# Side-chain replacements in a nanobody designed against a nucleotidyltransferase domain

The target was a nucleotidyltransferase domain-containing protein from Actinomycetota.

Target sequence: MGSLPVTELRDLLTAHRAAVLDLLARRGAVNPRVFGSVARGDADTASDIDLLIELPGVRPGAELMAVLALAHELSELLGVKVDVVTNRLLRGGLSRAVQDDATPL

Starting nanobody binder (numbered sequentially, like the target): QVQLVESGGGLVQPGRSLRLSCAASGYSGVILRMAWYRQAPGKQRELVASIIITGRTRYADSVKGRFTISRDNGKNTVYLQMNSLKPEDTAVYYCNVNFSDYWGQGTQVTVSS

The predicted pose of the binder on its target:
């Protein structure tokens, strides 16, 4: 699977929005935001999707598994690589620039 | 306190190979993602490659097929095998963890004919 332009990735997310939101909801994920190249619209970066979510109902010990499962399921759904993170899993270490650039899904 | 130590850079001729490594220490919690970025003079820092804890990788188009990222989860160390080096690969290479603001001093790679 090759790289896709950022504009095609944004269109892909829009086209599958309902299915993406359903997948997230099934695992208790809330407040999904896109960050990285797709959020900025940068044509010159890697074409994968980066997603920031919250998992308030998931115990901290289970959060890594939930994040990895969501990343896999979303990647299967969209046919492109999707990375998923939460602030809690990263212990608040996510850069300020990433947090400022993140946009609602 | 978080420390990122990059190594393995050098001056090489076009077509040659280098292997970079970066050890992360002092990071609290899981290191879900490790990545290599590079910055050439006068340019913005750009993603080269990333790898998540399960081994799934991501590459910039300019390095696909030439560079290979890998990680040792037990040592919190990330590697970048750089084959078929080109002058345009000349940059300071930095590693990063978890999309964070933590950066080391980097390691210089110079590809000169």
């Amino acid at each position: 699977m090759g790289s896709l332009p950022v504009t095609e990735l944004r269109d892909l997310l829009t086209a599958h929005r309902a299915a993406v939101l359903d997948l997230l909801a099934r695992r208790g994920a809330v407040n999904p935001r896109v960050f990285g190249s797709v959020a900025r619209g940068d044509a010159d970066t890697a074409s994968d999707i980066d997603l920031l979510i919250e998992l308030p109902g998931v115990r901290p010990g289970a959060e890594l598994m939930a994040v990895l499962a969501l990343a896999h399921e979303l990647s299967e759904l969209l046919g492109v690589k999707v990375d998923v993170v939460t602030n809690r899993l990263l212990r608040g270490g996510l850069s300020r620039a990433v947090q400022d650039d993140a946009t609602p899904l | 306190q978080v420390q990122l130590v990059e190594s393995g850079g050098g001056l090489v001729q076009p077509g040659r190979s280098l292997r970079l490594s970066c050890a992360a220490s002092g990071y609290s919690g899981v290191i879900l993602r490790m990545a290599w970025y590079r910055q050439a003079p006068g340019k913005q820092r750009e993603l080269v490659a990333s790898i998540i804890i399960t081994g799934r990788t991501r590459y910039a188009d300019s390095v696909k097929g030439r560079f290979t990222i890998s990680r040792d989860n037990g040592k919190n160390t990330v590697y970048l095998q750089m084959n078929s080096l080109k002058p345009e690969d000349t940059a300071v290479y930095y590693c990063n963890v978890n999309f964070s603001d933590y950066w080391g001093q980097g390691t210089q790679v110079t590809v000169s004919s």

All structures and binding effects described here are computed estimates, not measurements.

## Step 1: T54F, R56Q and S100T

The starting binder served as the reference, the best design so far. In CDR2, T54 lay against target L68, while R56 touched target K81, hydrogen-bonded to the V82 backbone and formed a salt bridge with D83. S100 in CDR3 grazed target G93 and S95.

Together, T54F, R56Q and S100T were predicted to reduce affinity greatly. No reliable binding arrangement emerged, so the contributions of added bulk and lost charge remained unknown.

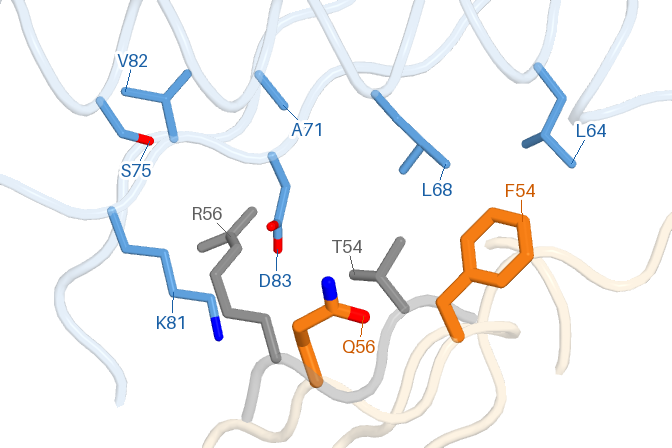
R56Q and T54F near target L68, K81, V82 and D83, with old side chains gray, new ones orange and target residues blue. These views use one predicted model apiece and draw its polar contacts as dashes; some don't hold up in repeat predictions, and the text doesn't count them.

## Step 2: S28L and R58G

S28 in CDR1 brushed target R91. R58 in CDR2 rested against target A46 and D48 and formed salt bridges with D48, D50 and D83.

With S28L and R58G, the binder's predicted grip was greatly loosened, and its position became uncertain. Glycine has no side chain to offer the acidic patch, a likelier cause than the change at peripheral position 28.

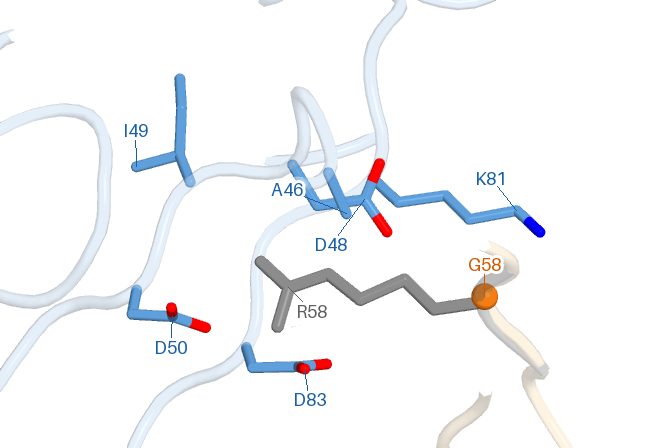
R58G, overlaid on the reference pose, near target D48, D50 and D83.

## Step 3: G29A, R58E and F99K

G29 in CDR1 lightly touched target R91, and R58 faced the target's aspartates. F99 in CDR3 nestled against target F35, D50, V85 and L94, with a backbone-to-backbone hydrogen bond to S95.

Computationally, the binder carrying G29A, R58E and F99K bound far less favorably than the reference and had no dependable pose. Glutamate would be repelled by the aspartates, and lysine would bring charge into a largely nonpolar site. Either could explain the loss.

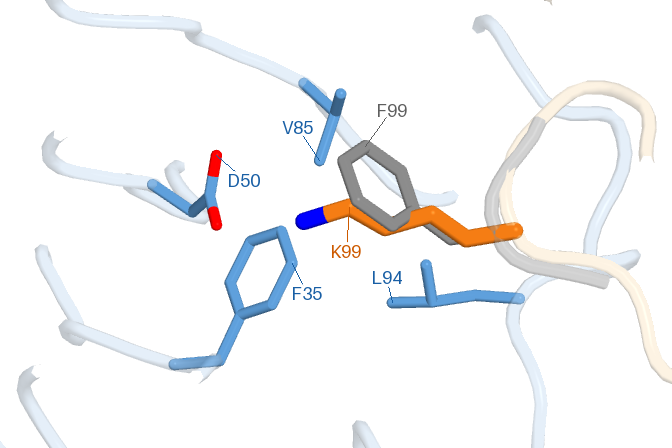
F99K, overlaid on the reference pose, near target F35, D50, V85 and L94.

## Step 4: G29T, S100D and D101G

G29 and S100 made only glancing contacts. D101 in CDR3 lay against target S95 and hydrogen-bonded to the backbone of R96.

The G29T, S100D and D101G form was modelled as gripping much less tightly, with no well-defined placement. Removing the D101 side chain may have cost a hydrogen bond and made the loop more flexible, although the other replacements could also have contributed.

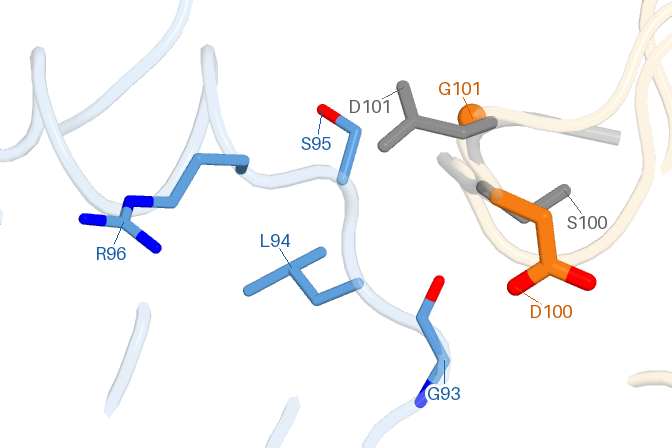
D101G and S100D, overlaid on the reference pose, near target G93, L94, S95 and R96.

## Step 5: Y27W, I53R and R58I

Y27 in CDR1 hydrogen-bonded to the backbone of target L90. I53 in CDR2 contacted target L68, and R58 paired with the acidic patch.

The model suggested that Y27W, I53R and R58I left affinity far lower than before, and it could not place the binder with confidence. The replacements plausibly mismatched two surfaces at once, presenting a charge to a leucine and a hydrocarbon to aspartates.

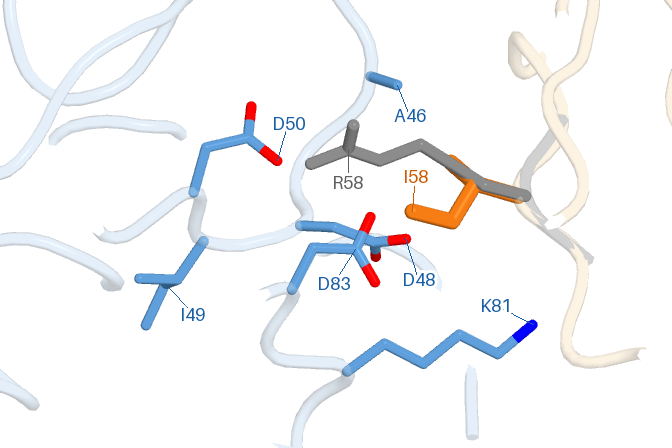
R58I, overlaid on the reference pose, near target D48, D50 and D83.

## Step 6: I52M, R58Y and S100V

I52 in CDR2 skimmed target L68 and D83, and S100 skimmed G93 and S95. R58 supplied salt bridges to target D48, D50 and D83.

I52M, R58Y and S100V sharply weakened predicted binding, leaving no trustworthy complex. Tyrosine can donate a hydrogen bond but cannot balance a cluster of negative charges, which made R58Y the leading suspect.

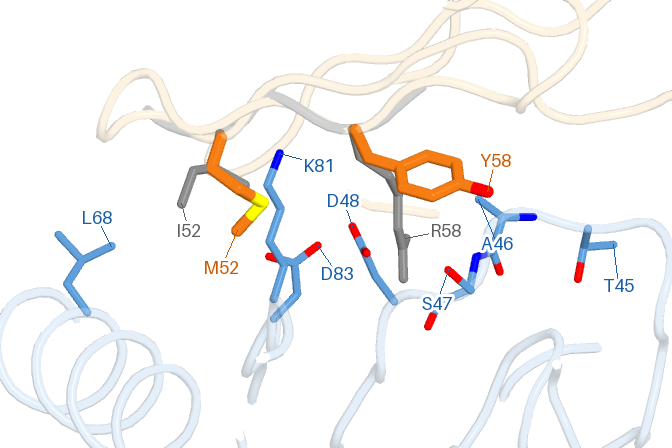
R58Y and I52M, overlaid on the reference pose, near target D48, L68 and D83.

## Step 7: R58Y and F99S

R58 engaged the target's aspartates, while F99 covered target F35, V85 and L94.

Compared with the reference, R58Y with F99S was predicted to reduce affinity severely. The binding geometry was unresolved. Serine is too small to cover the surface that phenylalanine had buried, so the binder had probably lost both a nonpolar anchor and a charged one.

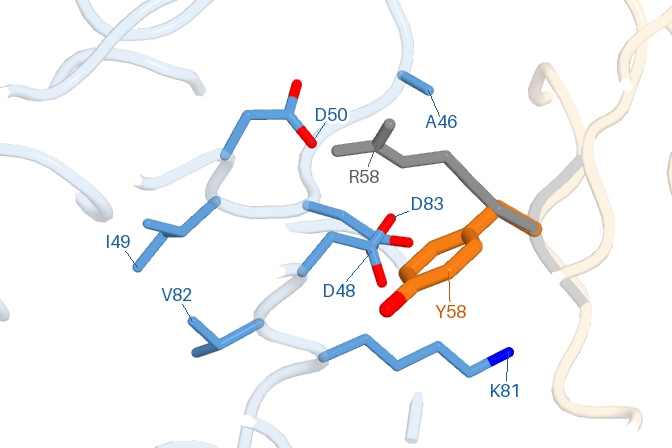
R58Y, overlaid on the reference pose, near target D48, D50 and D83.

## Step 8: I52S, R56L and N98D

I52 lay at the fringe of target L68 and D83, and R56 engaged target K81, V82 and D83. N98 in CDR3 rested on target L90.

The binder was altered by I52S, R56L and N98D, and its computed grip slackened greatly. No credible pose remained. A carboxylate beside target L90 could be costly to bury, and leucine could not reproduce the polar bonds of R56, but neither effect was isolated.

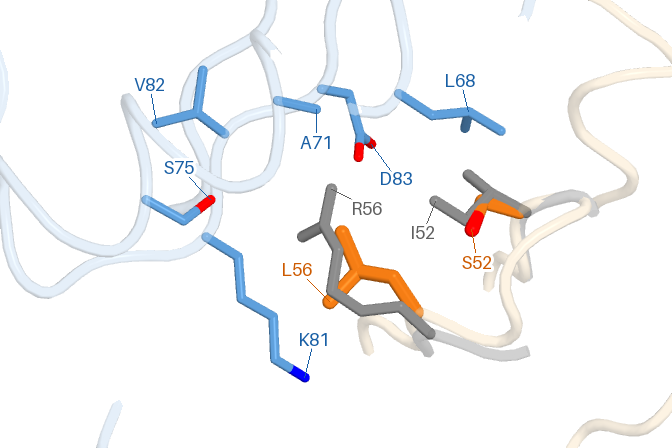
R56L and I52S, overlaid on the reference pose, near target L68, K81, V82 and D83.

## Step 9: Y27D and F99W

Y27 hydrogen-bonded to the backbone of target L90, and F99 sat against target F35, D50, V85 and L94.

Computationally, the binder carrying Y27D and F99W bound more favorably than the reference, and it became the new reference.

D27 formed a salt bridge with target R91. W99 kept the contacts with target F35, V85 and L94 and the backbone bond to S95, while touching D83 in place of D50. Binder V30 gained target L64, although R58 lost A46 and R56 came close to the like charge of target K81. The new charge pair and the larger aromatic surface were both plausible sources of the gain.

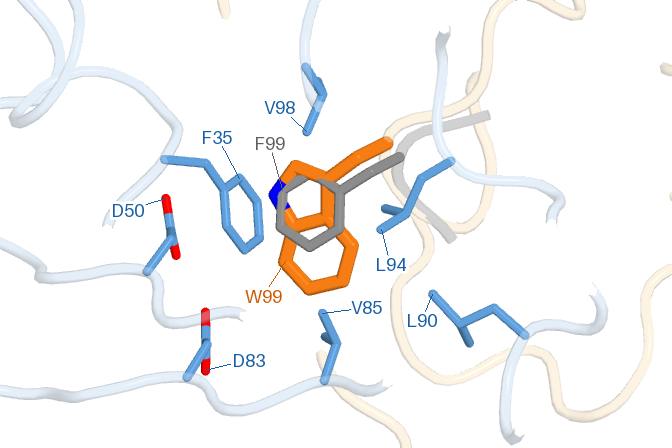
F99W near target F35, D83, V85 and L94.

## Step 10: I53L and R58I

In the new reference, I53 touched target L68, and R58 still formed salt bridges with target D48, D50 and D83.

The I53L and R58I form was predicted to grip less tightly. L53 contacted target L64 instead of L68, and binder L32 lost its contact with target V85. I58 still touched target D48 but made no salt bridges, suggesting that contact alone could not substitute for charge.

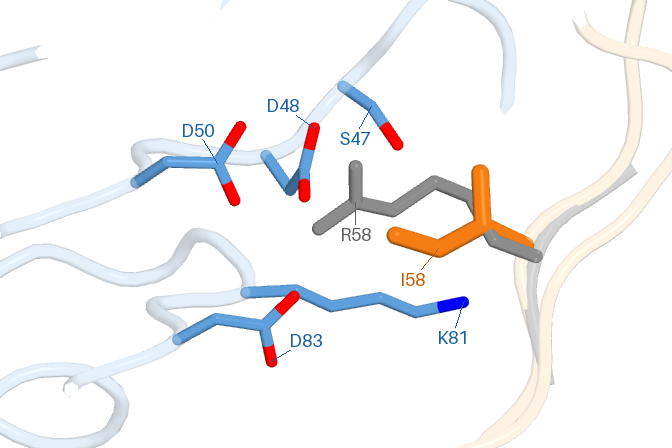
R58I near target D48, D50 and D83.

## Step 11: D27E, I53Y and R58K

D27 paired with target R91, I53 touched target L68, and R58 bridged the acidic patch.

The model suggested that D27E, I53Y and R58K left affinity lower than before.

E27 traded the salt bridge for backbone-mediated hydrogen bonds with target R91 and G92. Y53 moved to target L64, and binder T54 lost L68. K58 only grazed target A46 and D48. New contacts from binder V2 and G29 to target R91, and from V30 to L89, evidently did not compensate. Keeping the charges had not kept the salt bridges, perhaps because these depended on aspartate's length and arginine's broad guanidinium group.

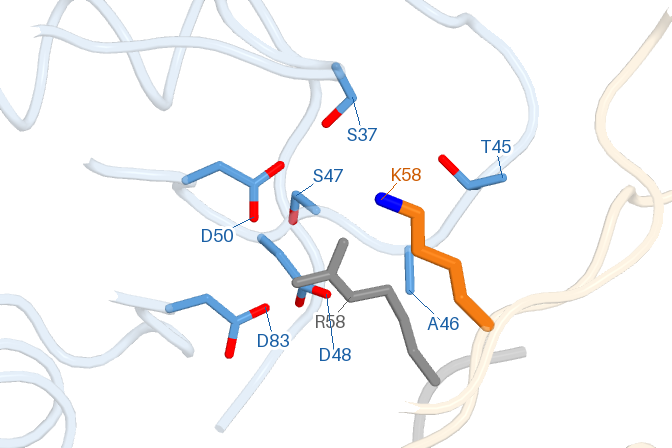
R58K near target A46, D48, D50 and D83.

## Step 12: L32G and I53V

L32 in CDR1 lay against target V85, and I53 against target L68.

L32G and I53V greatly weakened predicted binding, and the binder could not be placed reliably. Both replacements removed nonpolar bulk. Losing the whole leucine side chain probably mattered more, since it could leave a cavity and loosen the loop.

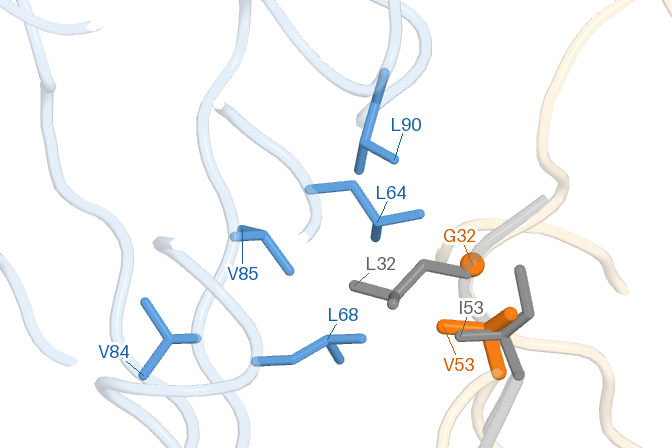
L32G and I53V, overlaid on the reference pose, near target L68 and V85.

## Step 13: D27W and N98M

D27 formed its salt bridge with target R91, and N98 touched target L90.

Relative to the reference, D27W with N98M was predicted to reduce affinity.

W27 settled on target L90, M98 touched L89 and L90, and binder S28 gained a backbone hydrogen bond to target R91. However, the binder shifted, separating V30 from target L89 and W99 from L94. Added bulk around target L90 may have displaced existing contacts, on top of the lost salt bridge.

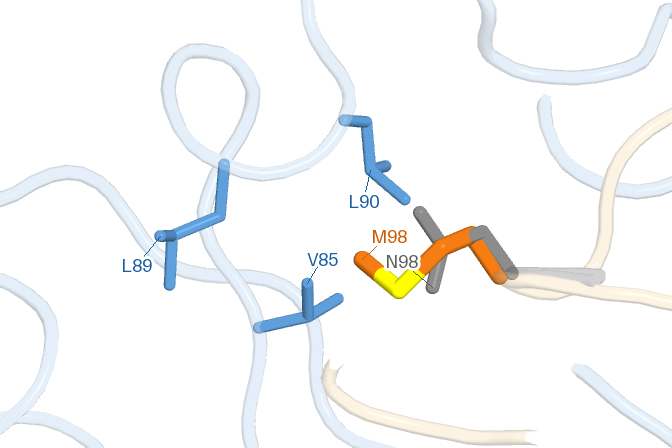
N98M near target V85, L89 and L90.

## Step 14: R58Y and S100L

R58 paired with the target's aspartates, while S100 only brushed target G93 and S95.

With R58Y and S100L, the modelled grip was much looser, and no convincing pose was found. Every variant containing Y58 had fared this way, consistent with a need for arginine, although leucine might also have crowded position 100.

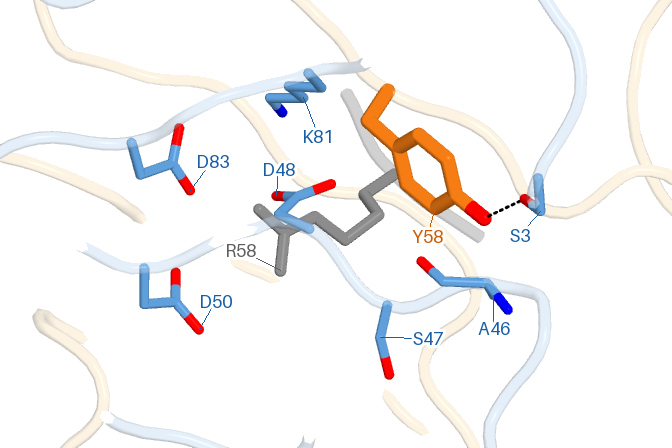
R58Y near target D48, D50 and D83.

## Step 15: D27Y, I52F and R56S

D27 paired with target R91, and I52 grazed target D83. R56 bonded to target V82 and D83 but lay against the positively charged K81.

Computationally, the binder carrying D27Y, I52F and R56S bound less favorably than the reference.

Y27 recovered its hydrogen bond to the target L90 backbone at the expense of the salt bridge. F52 pressed against target D83, and S56 scarcely reached K81, which now lay near binder R58. Binder V30 lost target L64 but gained a backbone bond to L89, and L32 gained L90. The lost pairing with R91 or the ring beside D83 could have been responsible, as could the loss of R56's bonds.

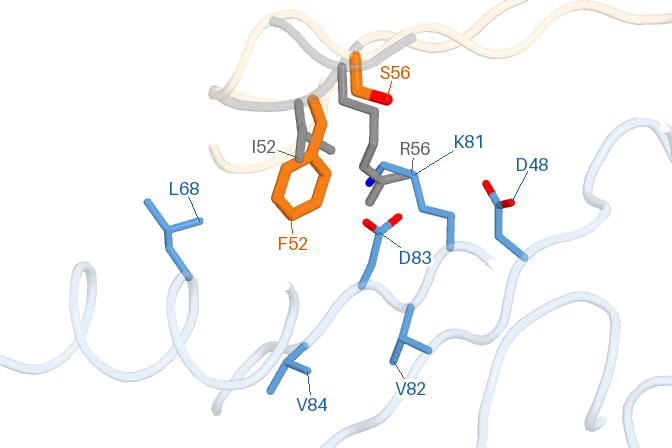
R56S and I52F near target K81, V82 and D83.

## Step 16: T54I, R56S and Y59P

T54 touched target L68, and R56 engaged target K81, V82 and D83. Y59 in CDR2 had no persistent contact with the target.

The T54I, R56S and Y59P form was predicted to grip more tightly and became the reference.

I54 kept the L68 contact with a fully nonpolar side chain, plausibly a better match for leucine. S56 only brushed target K81, so R56's bonds were dispensable in this setting, and R56S alone probably did not explain step 15. P59 made no lasting contact, though it may have stiffened the backbone. R58 lost its salt bridge to target D50 and lay against the like-charged K81. The contacts therefore did not fully explain the gain.

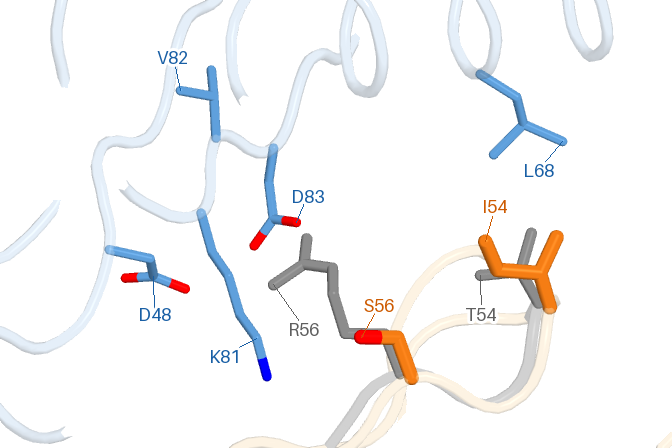
R56S and T54I near target L68, K81, V82 and D83.

## The resulting design

The best design came from step 16 and carried Y27D, T54I, R56S, Y59P and F99W. Its interface was modelled with confidence, and its predicted binding was far better than that of the starting binder.

Final sequence: QVQLVESGGGLVQPGRSLRLSCAASGDSGVILRMAWYRQAPGKQRELVASIIIIGSTRPADSVKGRFTISRDNGKNTVYLQMNSLKPEDTAVYYCNVNWSDYWGQGTQVTVSS

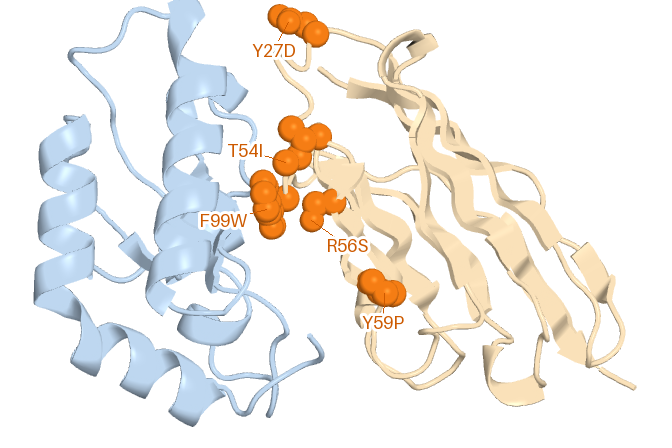
The final complex, with the target pale blue, the binder pale orange and the side chains that differ from the start shown as orange spheres.

## What the target wants from a binder

The predictions favored a charged anchor and an aromatic one. Arginine at binder position 58 paired with target D48 and D83, and every variant that replaced it fared worse, even with lysine. Tryptophan at 99 covered target F35, V85, L90 and L94 while its backbone bonded to S95.

Around these anchors, the predictions favored aspartate at 27 opposite target R91, and aliphatic side chains on nonpolar surfaces: V30 on target L64 and L89, L32 on V85, and I54 on L68. Isoleucine was best retained at 52 and 53, as were N98 against target L90 and D101 beside S95 and R96. Binder T57 and framework D61 added hydrogen bonds to target K81 and S3, respectively, and position 56 could be small.

The predictions argued against losing arginine at 58, shrinking 32 or 99, placing charge against the target's leucines, and crowding L90 with bulky residues at 27 and 98. Because replacements were always made in combination, these preferences remain inferences from groups of changes.